Nanobody variants against the calponin-homology domain of zebrafish Mical2b

The site on the calponin-homology domain of the zebrafish [F-actin]-monooxygenase Mical2b posed a mixed chemical problem. Exposed leucine, isoleucine and valine side chains on a helix lay among charged residues, so a binder had to cover a nonpolar surface while accommodating both acids and bases.

Target sequence: EVRPGRLLLWCQNQTQDYRGVNVTDLNTSWRSGLALCALIHRQRPELIDFDSLNEADCAKNNQLAFDVAEREFGIQPVTTGKEMDAERGPDKLIMVLYLSKFYE

Starting nanobody: EVQLVESGGGLVQPGGSLRLSCAASGFTFSRDNIIGWVRRAPGKGEELVARILLAYSYTYYADSVKGRFTISADISKNTAYLQMNSLRVEDTAVYYCARENLSGLKRLTYDIWGQGTLVTVSS

All structures and changes in binding were predicted by a model, not measured. Residues are numbered sequentially along each chain, not by an antibody scheme. Every mutation was in the binder, and each variant was compared with the working design, the best up to that point.

R107L ranked far worse than the starting design. In CDR3, Arg107 had rested against target Arg88 and Asp91 and hydrogen-bonded to the Gly89 backbone. The variant could not be placed reliably, perhaps because losing these polar interactions outweighed any relief of repulsion from Arg88.

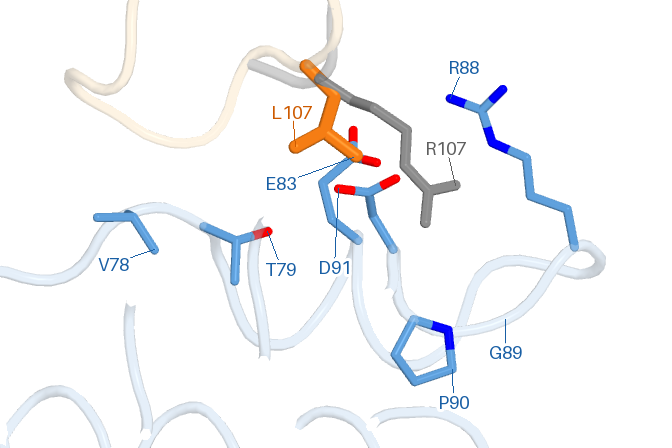
R107L overlaid on the earlier pose near target Arg88, Gly89 and Asp91, with the old side chain gray, the new one orange and target residues blue. These views use one predicted model apiece and draw its polar contacts as dashes; the text counts only contacts that most of the models share.

R31K/R51L/Y58Q came out far behind in the prediction. Binder Arg31 in CDR1 and Arg51 in CDR2 had formed salt bridges with target Glu104 and Asp91, respectively, while Tyr58 in CDR2 had covered target Pro4, Lys92 and Val96. No dependable complex emerged, and the loss could not be assigned to one mutation.

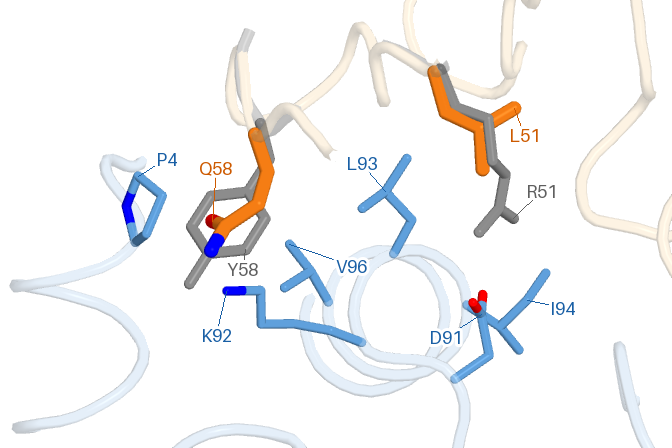
Y58Q and R51L overlaid on the earlier pose near target Pro4, Asp91, Lys92 and Val96.

R51L alone also ranked far worse, leaving the binding mode uncertain. Arg51 had both paired with target Asp91 and lain against Leu93. Leucine could offer nonpolar contact but no charge, suggesting that the salt bridge mattered.

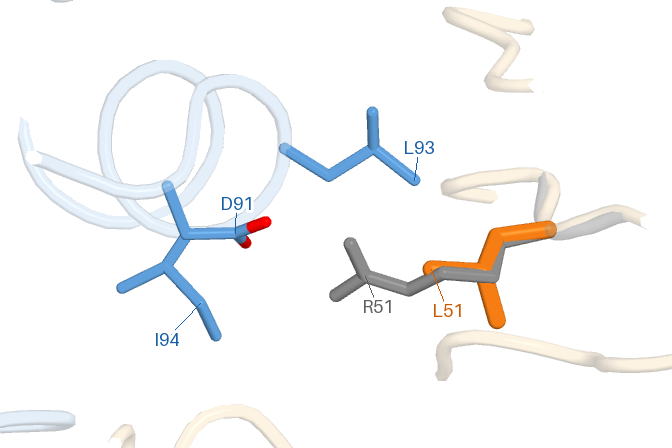
R51L overlaid on the earlier pose beside target Asp91, Leu93 and Ile94.

A55L/L105R was predicted to bind more tightly and became the working design. In CDR2, Leu55 grazed target Leu97 and Ser100, whereas alanine had grazed Glu1. In CDR3, Arg105 gave up leucine's packing along the target loop from Pro77 to Thr80 for marginal contact with Thr80 and Glu83. Binder Tyr56 gained contact with target Arg3 but lost its packing and hydrogen bond with Ser100. These shifts did not readily explain the gain.

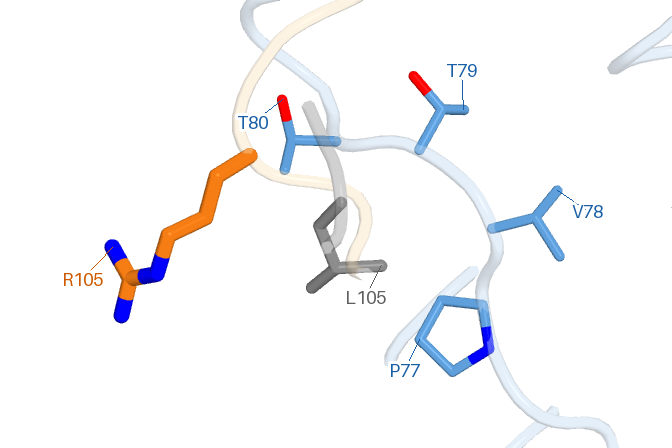
L105R beside target Pro77, Val78, Thr79 and Thr80.

I34H/L53S/L108K was expected to hurt binding severely. Ile34 in CDR1 had contacted target Leu93, Leu53 in CDR2 had covered target Leu93, Val96 and Leu97, and Leu108 in CDR3 had only brushed target Arg88. The variant had no convincing placement, plausibly because polar side chains were poor partners for the nonpolar helix face.

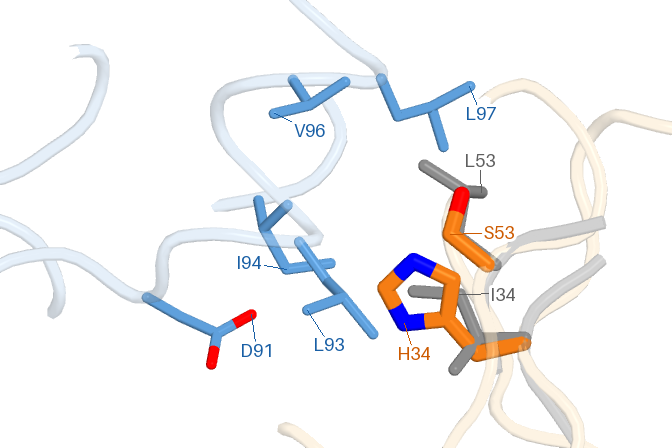
L53S and I34H overlaid on the earlier pose near target Leu93, Val96 and Leu97.

R51I/Y56H/R105N fell far behind in the prediction and gave no reliable complex. It removed the charge paired with target Asp91, shrank the CDR2 ring lying against target Arg3, Pro4 and Val96, and replaced the lightly engaged binder Arg105. Given the R51L result, losing Arg51 may have been sufficient.

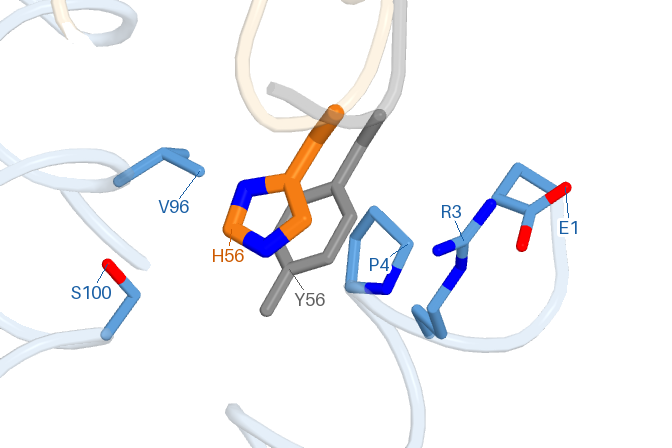
Y56H overlaid on the earlier pose near target Arg3, Pro4 and Val96.

The reversion R105L ranked about level with the working design and was not kept. Leucine regained packing on target Val78, Thr79 and Thr80, while binder Tyr56 and Tyr58 lost contact with target Arg3 and Leu93, respectively. The tie pointed to A55L as the likely source of the earlier gain.

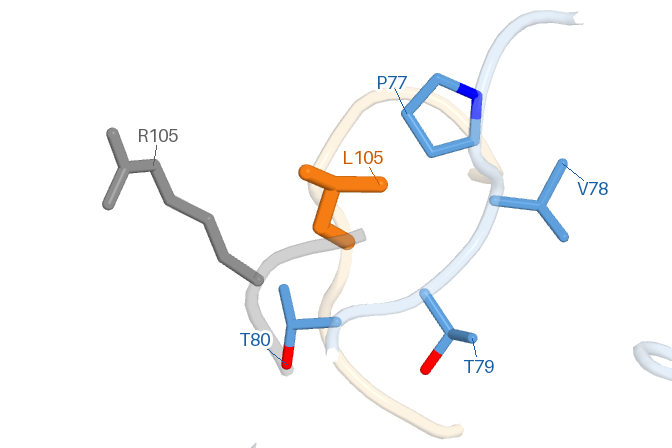
R105L beside the target loop from Pro77 to Thr80.

I34R/L102F/G104N was predicted to bind much more weakly. Binder Ile34 had sat against target Leu93. In CDR3, Leu102 had skimmed target Pro77, Val78, Ile94 and Leu97, and binder Gly104 had no lasting contact. A charge beside the nonpolar patch or crowding by phenylalanine might have been responsible, but the modelled complex was too uncertain to tell.

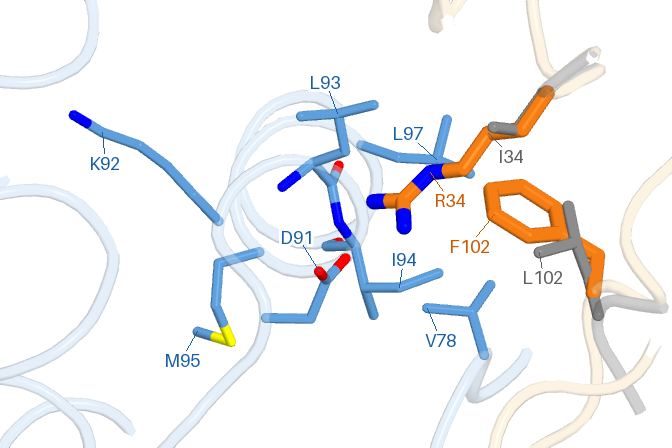
I34R and L102F overlaid on the earlier pose near target Val78, Leu93, Ile94 and Leu97.

Y56W left predicted binding essentially unchanged, and tyrosine was retained. Tryptophan kept the contacts with target Arg3, Pro4 and Val96 and also reached Leu7. The position apparently had room for a larger aromatic ring without benefiting from it.

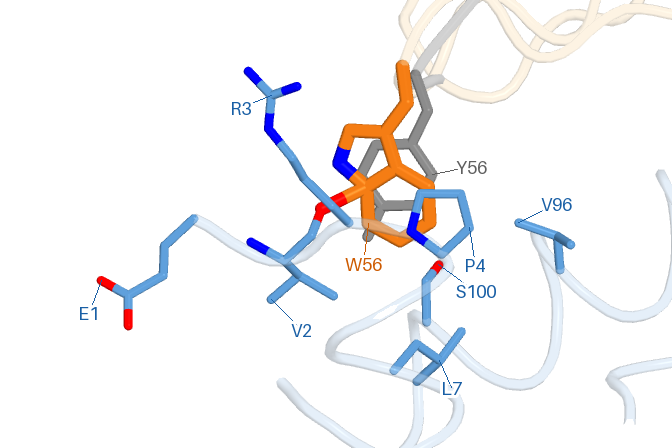
Y56W among target Arg3, Pro4, Leu7 and Val96.

R51K ranked worse. Lysine preserved the salt bridge with target Asp91 and the contact with Leu93, but its surroundings shifted. Binder Ile34 gained contact with target Ile94, and binder Glu100 came close to the like-charged Asp91. Binder Arg107 was no longer close to the charge of target Arg88, but lost its Gly89 hydrogen bond and Asp91 packing. Charge alone thus seemed insufficient, and arginine's broader guanidinium group may have organized this region better.

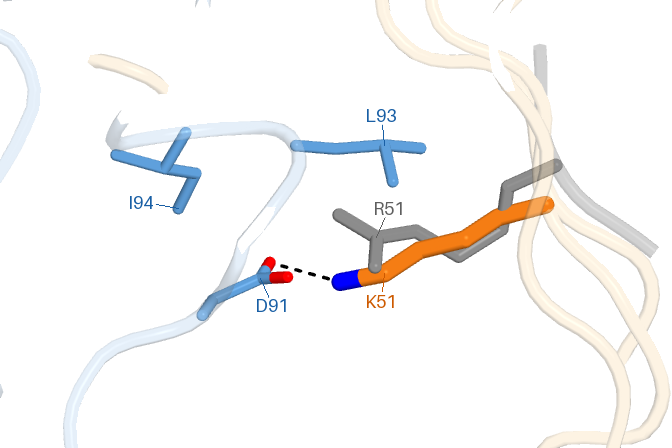
R51K beside target Asp91, Leu93 and Ile94.

R107P came out ahead in the prediction and was carried forward. Proline gave up arginine's hydrogen bond to target Gly89, removed the like-charge pairing with Arg88, and settled against Glu83, Asp91 and Ile94. Binder Arg105 also gained packing on target Val78 and Thr79. Because leucine at 107 had also removed the charge yet fared badly in the starting design, proline's compact shape or its restraint of the loop was the likelier explanation.

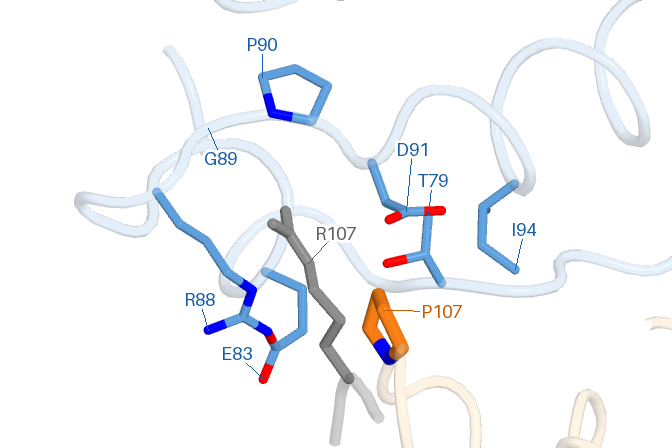
R107P near target Glu83, Arg88, Asp91 and Ile94.

R31Q made no appreciable difference to the ranking, so Arg31 stayed. Glutamine lost the salt bridge with target Glu104 and found no steady replacement, suggesting that this ion pair contributed little.

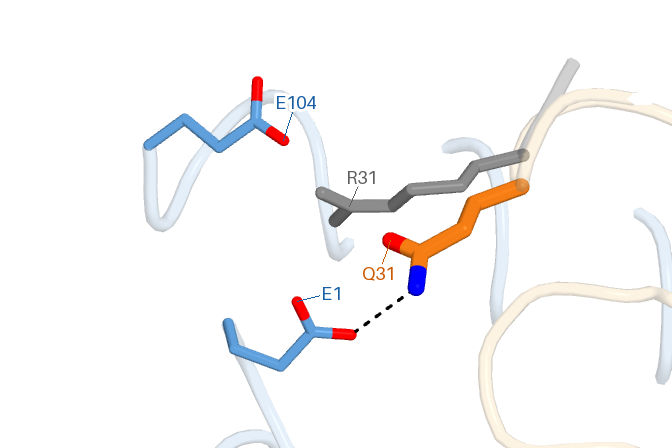
R31Q with target Glu1 and Glu104.

G104A/R105L/K106V was expected to help and became the working design. Binder Ala104, like glycine, made no persistent contact. Leu105 gave up a salt bridge that arginine had by then formed with target Glu70, but extended the packing on Pro77, Val78 and Thr79 to Thr80. Binder Val106 lay against target Glu83, as lysine had. A better-fitting CDR3 was a possible cause, though no single mutation could be credited.

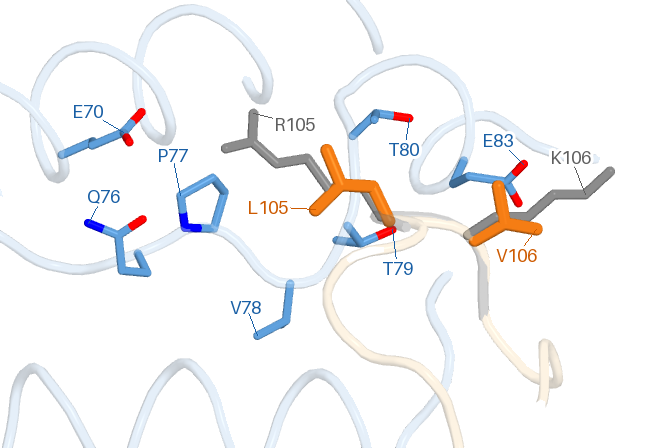
R105L and K106V near target Glu70, Pro77 to Thr80, and Glu83.

With D32N/Y56R, predicted binding weakened sharply and no trustworthy placement remained. Asp32 in CDR1 had paired with target Lys101 and touched Leu97, and asparagine removed its charge. Arginine replaced the binder's Tyr56 ring with a positive charge near target Arg3. Either change could have been costly.

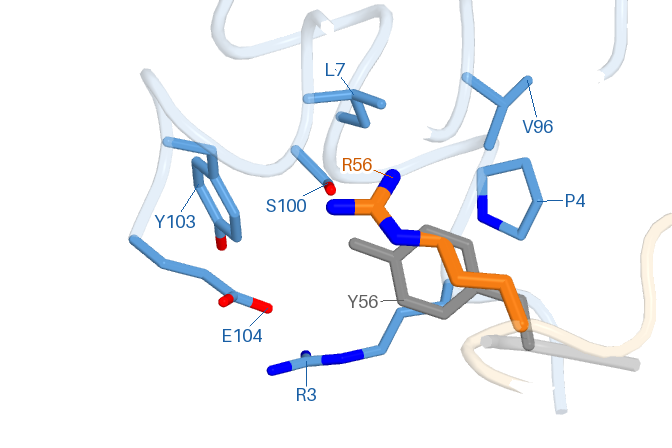
Y56R overlaid on the earlier pose near target Arg3, Pro4 and Val96.

L55F/Y56T/E100R ranked far worse. It enlarged a side chain that had just reached target Leu97 and Ser100, removed the ring covering target Arg3, Pro4 and Val96, and reversed a CDR3 charge near target Ile94. Lost aromatic packing was one plausible cause, but the complex was poorly defined and the effects were inseparable.

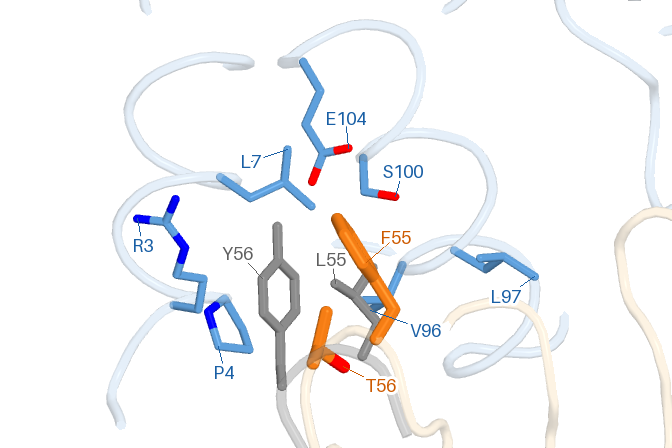
Y56T and L55F overlaid on the earlier pose near target Pro4, Val96, Leu97 and Ser100.

R51T came out far behind in the prediction, without a credible binding mode. Short, neutral threonine could not reproduce arginine's salt bridge with target Asp91 and probably covered less of Leu93.

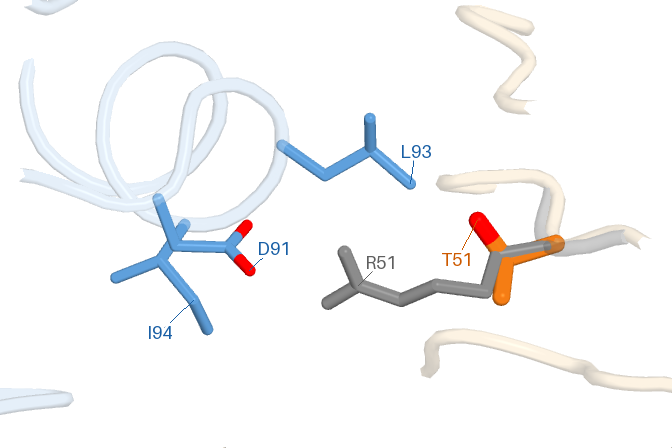
R51T overlaid on the earlier pose beside target Asp91, Leu93 and Ile94.

The best design overall carried A55L/G104A/K106V/R107P, with position 105 back at its original leucine. It ranked far better than the start, and its interface was predicted with moderate confidence.

Final sequence: EVQLVESGGGLVQPGGSLRLSCAASGFTFSRDNIIGWVRRAPGKGEELVARILLLYSYTYYADSVKGRFTISADISKNTAYLQMNSLRVEDTAVYYCARENLSALVPLTYDIWGQGTLVTVSS

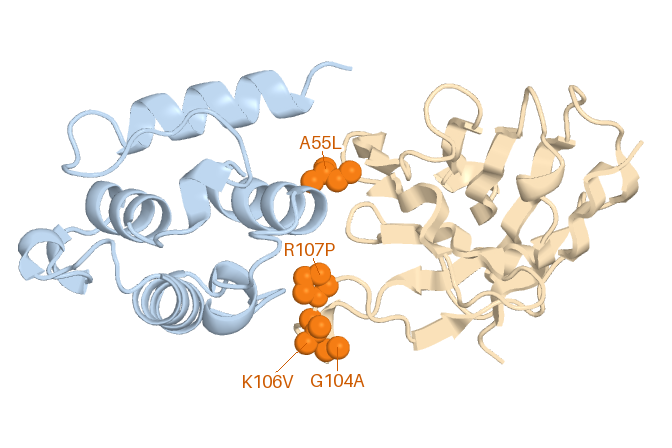
The final complex, with the target pale blue, the binder pale orange and the side chains that differ from the start as orange spheres.

Taken together, the predictions favored nonpolar cover for target Leu93, Val96 and Leu97, supplied by binder Ile34, Leu53 and Leu102, alongside an arginine at binder position 51 to pair with target Asp91. That arginine was the best-supported requirement, since even lysine fell short. The better designs kept aromatic rings at binder positions 56 and 58 around target Pro4 and Val96, with tyrosine or tryptophan serving at 56, and had leucine at 55. They also kept binder Asp32 opposite target Lys101, whereas the salt bridge from binder Arg31 appeared dispensable.

In CDR3, the predictions favored proline at 107, preceded by Ala104, Leu105 and Val106 as a group, next to the target stretch from Pro77 to Glu83. They argued against replacing Arg51 or placing leucine at 107. On the weaker evidence of combined mutations, they also disfavored polar or charged side chains at binder positions 34 and 53 and the loss of a large aromatic ring at 56.